# A nanobody against an Lrp/AsnC family regulator, trial by trial

Our target was an Lrp/AsnC family transcriptional regulator from Alphaproteobacteria.

Target sequence: MIKGIIEGYSLRLTPSYSENQVQAHLLVTLGPKYTASVQSLLRRIPEVRTIYSVSGNFDMIVMVEACSIKRLDAVIDEVGALDGVERTLSSLFLSTRLNR

Starting nanobody, numbered sequentially along the chain: QVQLQESGGGLVQAGGSLRLSCAASGITISGNYIAWYRQTPGKQRERIAIILRLGRISYVDSVKGRFTISRDDAKNTMYLQMNSLIPEDTAVYYCNLKERSGPYSENFWGRGTQVTVSS

Predicted structure:
Amino acid sequence: MIKGIIEGYSLRLTPSYSENQVQAHLLVTLGPKYTASVQSLLRRIPEVRTIYSVSGNFDMIVMVEACSIKRLDAVIDEVGALDGVERTLSSLFLSTRLNR
Amino acid sequence: QVQLQESGGGLVQAGGSLRLSCAASGITISGNYIAWYRQTPGKQRERIAIILRLGRISYVDSVKGRFTISRDDAKNTMYLQMNSLIPEDTAVYYCNLKERSGPYSENFWGRGTQVTVSS
Repeated sequence: MIKGIIEGYSLRLTPSYSENQVQAHLLVTLGPKYTASVQSLLRRIPEVRTIYSVSGNFDMIVMVEACSIKRLDAVIDEVGALDGVERTLSSLFLSTRLNR
Repeated sequence: QVQLQESGGGLVQAGGSLRLSCAASGITISGNYIAWYRQTPGKQRERIAIILRLGRISYVDSVKGRFTISRDDAKNTMYLQMNSLIPEDTAVYYCNLKERSGPYSENFWGRGTQVTVSS
């Protein structure tokens, strides 16, 4: 897998390519016994970059990265429509305030 | 209060047809994902048909060519036309609506309607 789209999907990366990426976290609640199937379906979505299994009120955090807000919105819809996904809560990243 | 109410189930002979309806109140089906599920005793609920937000339709292989999902946004109602029914189609059928509201998405379910296909 090529991160930053060096050989995959873009003929030419503009100077602002990295700055045009939008990111979100999705908190995901799953139906009983759906963890493996949902993980498999999520891996097929290119914009899904990272999946965390978590404890608490949600079952997963799904990190999503897309080329535009419109595409990000479509990916959030796609994740919410997966069989076995009961609820999602998305948070769009606005800016990085600290990066160590 | 969101309610989904299925109707149109019942007993039918193999080879027959049924049309299931699901009326929504308290929520608009337009702009949302709608689906039909079925469940046989002792098994997990299976999604058999879905209409995605932009109108793309998908079916599981076991019902392709026999079942048709549709919706009527003006009546706020979704449908499942079931043709060429076989005994293996016997199940409780549920309508399902996945609403997206800002950052949240949530499922709503009907109470289910029994479909029984006799040989």

The structures and outcomes that follow were computed with a structural model, so take them as likely but untested predictions.

## CDR3 and CDR1

The first trial was R100L+S105D, both in the nanobody's CDR3 loop, and predicted binding was weaker. R100 had formed salt bridges with D73 and D77 on a target helix, hydrogen-bonded to the backbone of D73 and leaned against I76 and D77. S105 had hydrogen-bonded to T88 on a target strand. The variant could not be placed reliably on the target. Removing a positive charge and adding a negative one plausibly suited this acidic surface poorly, though we could not separate the two effects.

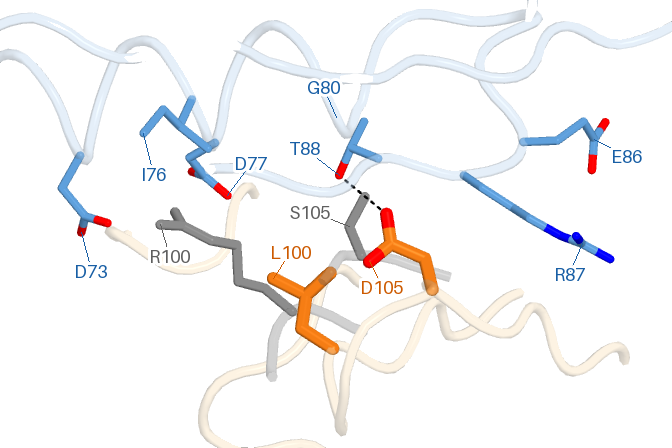
R100L+S105D near target D73, I76, D77 and T88, with old side chains in gray, new ones in orange and target residues in blue. These views use one predicted model apiece and draw its polar contacts as dashes; the text counts only contacts that most of the models share.

We went back to the parent sequence, by which I mean the best design so far, here still the starting one. I29F, in CDR1, left predicted binding about the same. Neither side chain was in steady contact with the target. The binder's framework residue Q44 picked up a hydrogen bond to the backbone of target K33, to no evident benefit, and the mutation was not kept.

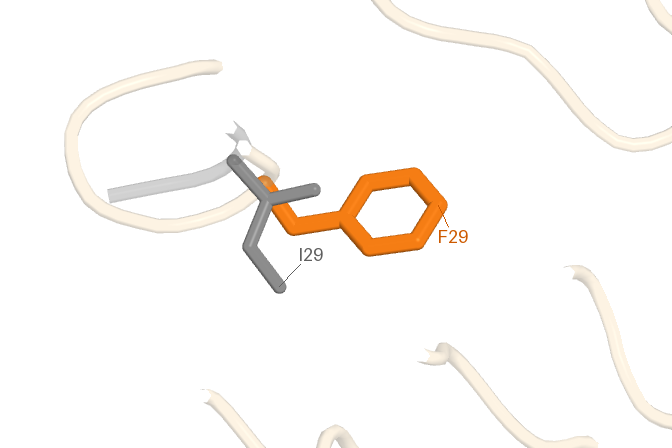
I29F, with no target residue near enough to be drawn.

Next came Y104T in CDR3, and expected affinity was again essentially unchanged. Tyrosine had rested against target L89, and the much smaller threonine did so too, which suggested that this contact did not need an aromatic ring. The parent sequence kept its tyrosine.

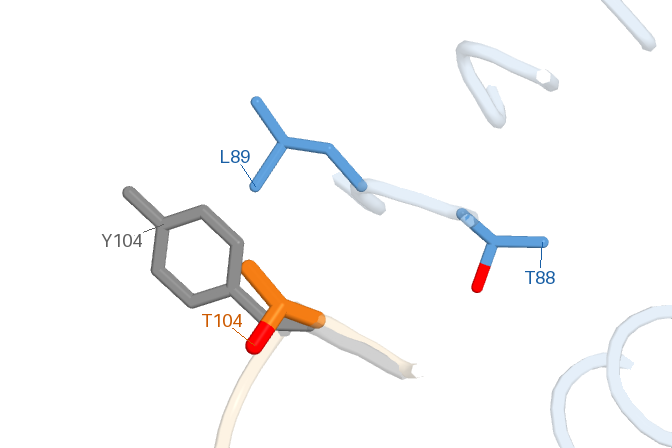
Y104T beside target T88 and L89.

## CDR2 and the target helix

With L52Y+L54S, in CDR2, predicted binding was stronger. L52 had only grazed target A81, and the new tyrosine had no consistent partner in this structure. Position 54 had none before or after. Replacing a possibly exposed leucine with serine may have suited the loop, but the contacts did not explain the gain. Both mutations entered the parent sequence.

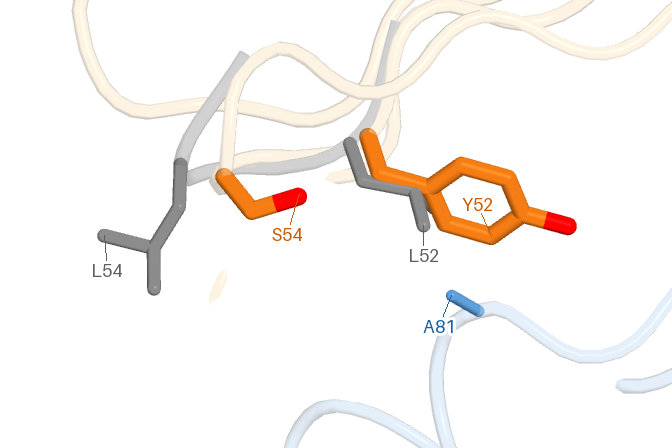
L52Y+L54S, shown with target A81.

## CDR3 across helix and strand

What about exchanging one positive side chain for another? R100K was expected to reduce affinity. Where arginine had engaged target D73, I76 and D77, the lysine variant yielded no trustworthy bound arrangement. Since the charge was the same, I inferred that charge alone was insufficient here. Arginine reaches farther, and its flat guanidinium group can donate hydrogen bonds in several directions. R100 stayed.

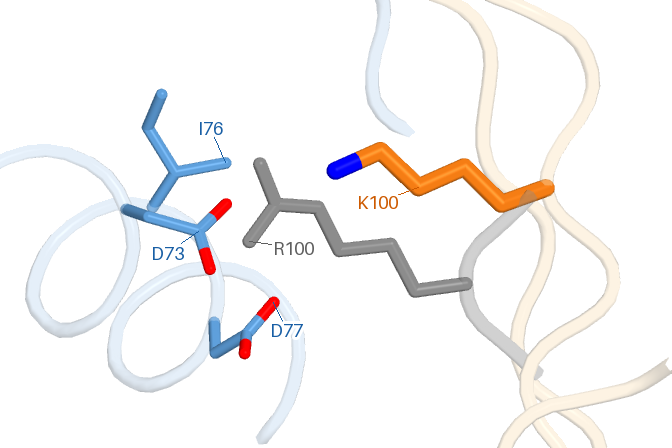
R100K with target D73, I76 and D77.

S105P+N107D also weakened predicted binding. In the parent sequence, S105 and N107 paired backbone to backbone with target T88 and E86, respectively, and N107 made further hydrogen bonds to V85 and E86. The variant's position on the target was uncertain, so I could only reason from chemistry. Proline lacks the backbone NH used in strand pairing, and aspartate would have replaced a hydrogen-bond donor with a negative charge next to target E86. Either could have been responsible, and both were dropped.

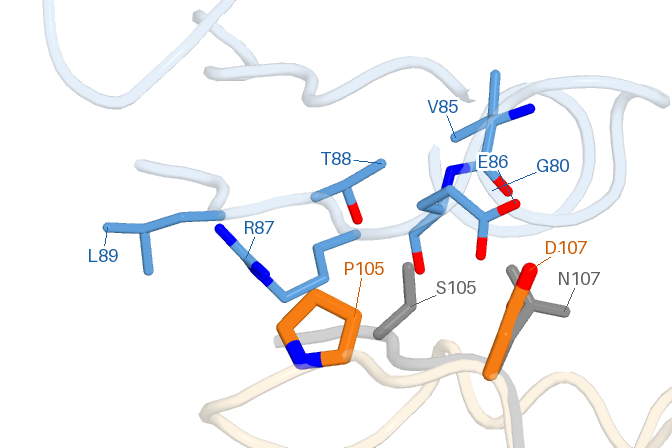
S105P+N107D laid onto the earlier design's pose, near target V85, E86 and T88.

## The loops around target A81 and T88

Y33W, in CDR1, was expected to enhance affinity greatly. Tyrosine had lain against target D77 and A81 and hydrogen-bonded to the backbone of D77. Tryptophan kept the packing and gave up the hydrogen bond, so that bond was apparently dispensable. Elsewhere, binder Y37 and Y104 gained packing against target D83 and R87, respectively, while binder K98 lost its packing with A81 and N107 lost a hydrogen bond to the E86 backbone. Perhaps this patch of helix preferred a nonpolar surface to a hydroxyl group. W33 was carried forward.

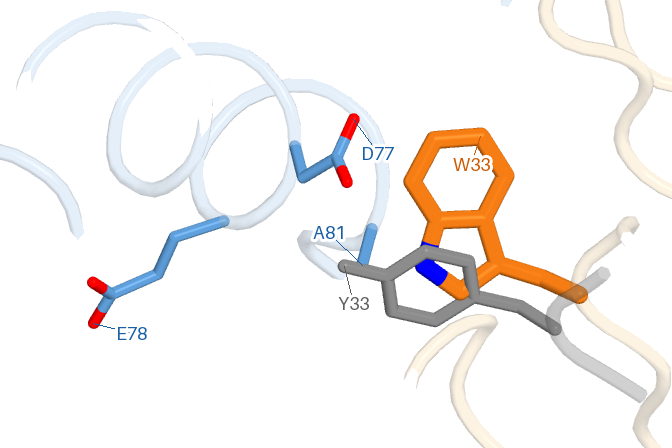
Y33W against target D77, E78 and A81.

Back in CDR3, Y104H+S105A gave weaker predicted binding. Histidine still touched target L89 but no longer reached R87. Alanine preserved the backbone pairing with target T88 but could not supply the hydrogen bonds of the serine hydroxyl. Binder R53 also stopped packing against target D77. These smaller side chains seemed to give up contacts without offering replacements, although the trial could not tell us which mattered more. Neither was retained.

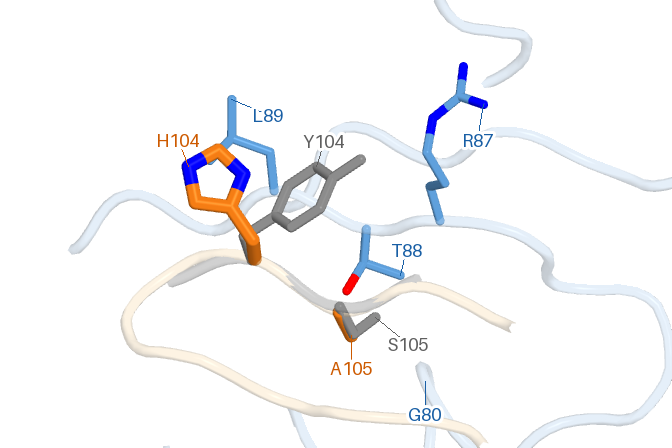
Y104H+S105A alongside target G80, R87, T88 and L89.

Then came Y52W, which lowered the expected affinity. By this stage binder Y52 had settled against target A81, and tryptophan made the same contact. The differences lay farther away. Binder R47 lost its packing with target D83, and N107 lost packing and a side-chain hydrogen bond with E86 while regaining a bond to its backbone. Binder K98 returned to A81. The larger ring may have nudged the whole interface, and the parent sequence kept Y52.

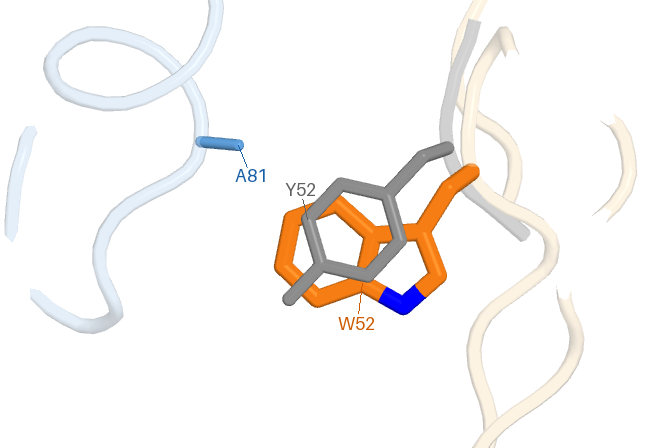
Y52W next to target A81.

## Between target G80 and the strand

For S30R+S105L, predicted binding was stronger. Position 30, in CDR1, made no lasting contact as either serine or arginine. At 105, leucine lost the hydroxyl's hydrogen bonds, just as alanine had, and kept the backbone pairing with target T88. Unlike alanine, it also reached G80 on the target helix. Binder K98 regained packing with A81 and N107 a bond to the E86 backbone, while binder Y37, R53 and Y104 lost packing with D83, D77 and R87, respectively.

Glycine has no side chain, so it leaves room on a helix that a leucine can fill. That was my preferred explanation, but the added positive charge at 30 could also have helped from a distance. Both mutations joined the parent sequence.

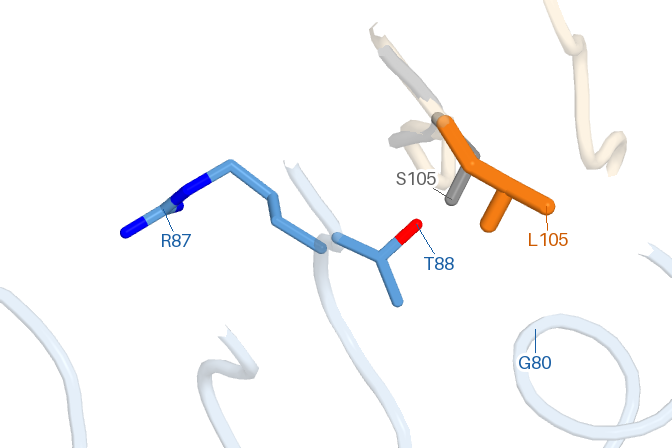
S105L among target G80, R87 and T88.

K98R+L105Y was expected to reduce affinity sharply. Binder K98 had packed against target G80 and A81 and hydrogen-bonded to the backbones of G80 and V85. Arginine stayed against A81 and bonded to the backbones of G80, A81 and L82. Tyrosine at 105 kept the strand pairing, spread over target I76, D77, G80 and T88, and hydrogen-bonded to D77.

But notice what happened to binder R100: it lost its hold on I76 and on the backbone of D73. The tyrosine may have intruded on its space, though R98 could equally have caused the decline. The pair was discarded.

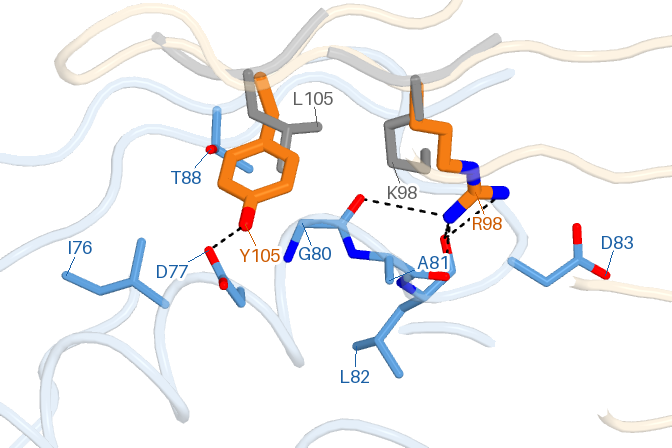
K98R+L105Y with target I76, D77, G80, A81, L82 and T88.

Predicted binding was also far weaker with Y52R+L105G. The old side chains had covered target A81 and G80, respectively, and without them no dependable complex emerged. Glycine removed the leucine's packing surface and probably loosened the stretch paired with target T88, while arginine put a charge where a ring had met a small nonpolar residue. We could not apportion the loss, and the parent sequence stood.

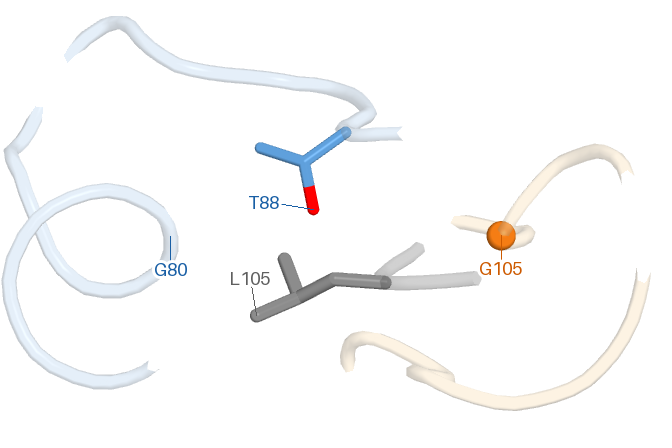
L105G near target G80 and T88.

## The helix face and its neighbours

W33L was expected to enhance affinity. Leucine stayed against target D77 and let go of A81. Meanwhile, new salt bridges appeared in CDR2, from binder R53 to target D73 and from binder R56 to target E78. The framework gave up some contacts: Y37's hydrogen bond and R47's packing with target D83, and Q44's hydrogen bond to the backbone of target P32.

My reading was that leucine kept the largely nonpolar character of tryptophan, while its smaller size let the CDR2 arginines approach the acidic helix. L33 became part of the parent sequence.

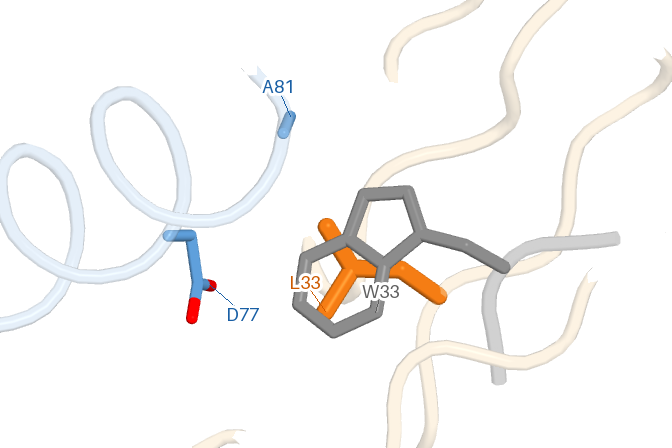
W33L facing target D77 and A81.

With K98R+P103E, predicted binding became much weaker. Lysine had been packing against target A81, and arginine added hydrogen bonds to the backbones of G80, A81 and L82. Glutamate at 103 preserved proline's contact with target L89 and its hydrogen bonds to S90, and it also packed against S90. Binder L33 lost its contact with target D77. These changes hardly accounted for so large a drop, and neither mutation was kept.

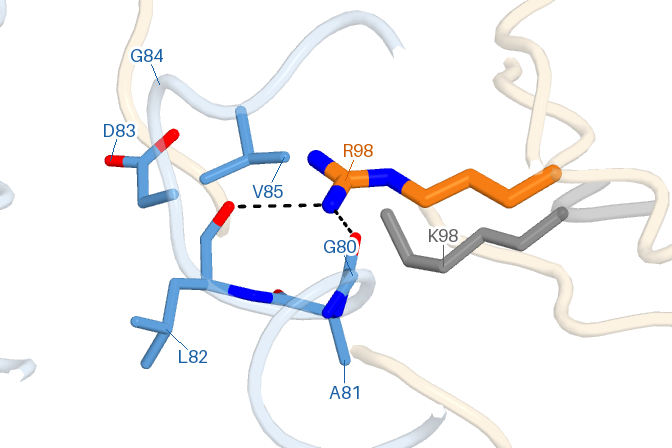
K98R beside the target segment from G80 to V85.

And K98R on its own? It was expected to reduce affinity by a wide margin. Arginine packed against target G80 and A81 and hydrogen-bonded to the backbones of G80 and V85. Around it, however, binder Y52 left A81, R56 lost its salt bridge with E78, and N107 lost a hydrogen bond to the E86 backbone.

The bulkier group apparently made its local contacts at the expense of the rest of the interface. That could have been enough to explain both earlier pairs containing K98R, although it did not show that their other mutations were harmless. Lysine remained.

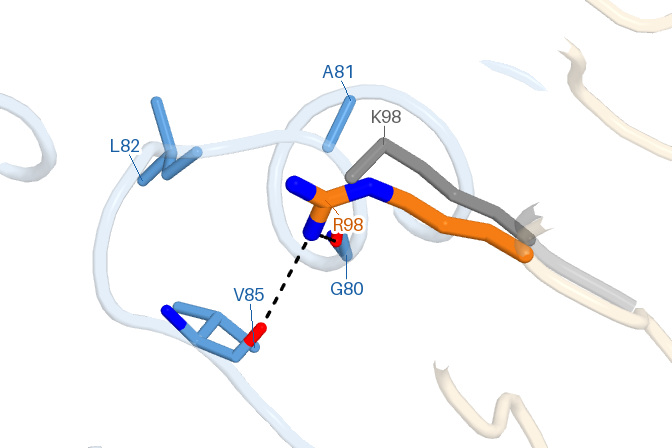
K98R with target G80, A81, L82 and V85.

L33W+R100K made predicted binding far weaker. Lysine kept the salt bridges to target D73 and D77 and packed against D77, but it lacked arginine's contact with I76 and its hydrogen bond to the D73 backbone. Tryptophan again covered target A81, and the salt bridges from binder R53 to D73 and R56 to E78 disappeared. Renewed contacts from binder Q44, R47 and K98 to target P32, D83 and G80 did not compensate. The result agreed with the single mutations at both positions, and the pair was rejected.

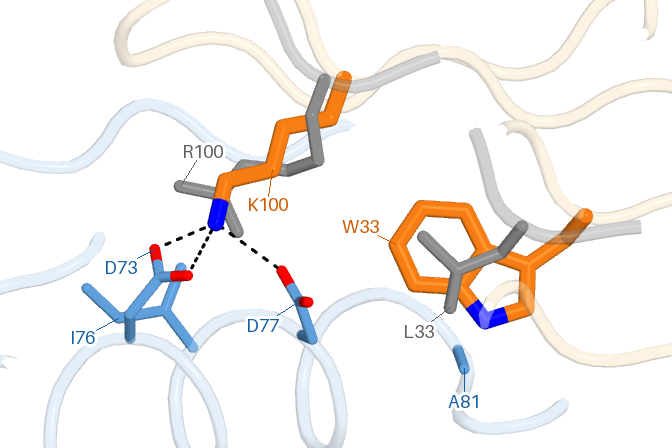
L33W+R100K with target D73, I76, D77 and A81.

## The whole interface

The best design overall was the one reached with W33L. Relative to the start it carried S30R+Y33L+L52Y+L54S+S105L, its predicted binding was far stronger, and its interface was modelled with confidence.

Final sequence: QVQLQESGGGLVQAGGSLRLSCAASGITIRGNLIAWYRQTPGKQRERIAIIYRSGRISYVDSVKGRFTISRDDAKNTMYLQMNSLIPEDTAVYYCNLKERSGPYLENFWGRGTQVTVSS

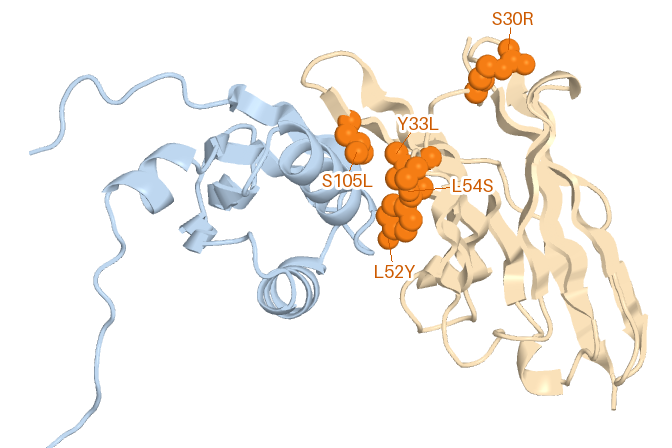
The whole final complex, with the target in pale blue, the binder in pale orange and the side chains that differ from the start as orange spheres.

So what did this target want from a binder? Along its acidic helix, the predictions favored arginines: binder R100 and R53 facing D73 and D77, and R56 facing E78. Only R100 was tested directly, and lysine was a poor substitute. Nearby, they favored packing side chains of a particular size. At binder position 33, leucine did better than tryptophan, which had done much better than tyrosine. Over target A81, tyrosine was preferred to tryptophan at 52, and lysine was strongly preferred to arginine at 98.

Along the target strand, the favored designs kept binder positions 103, 105 and 107 paired through their backbones with S90, T88 and E86. Leucine at 105 also reached target G80, although it was never tested alone, and position 104 tolerated threonine as well as tyrosine.

The predictions went against variants that put proline, glycine or acidic residues into that paired stretch, with the caution that each came with a second mutation. They also went against extra bulk near target G80 and A81. A larger side chain there could gain contacts of its own while its neighbours lost theirs, so the change had to be judged across the whole interface.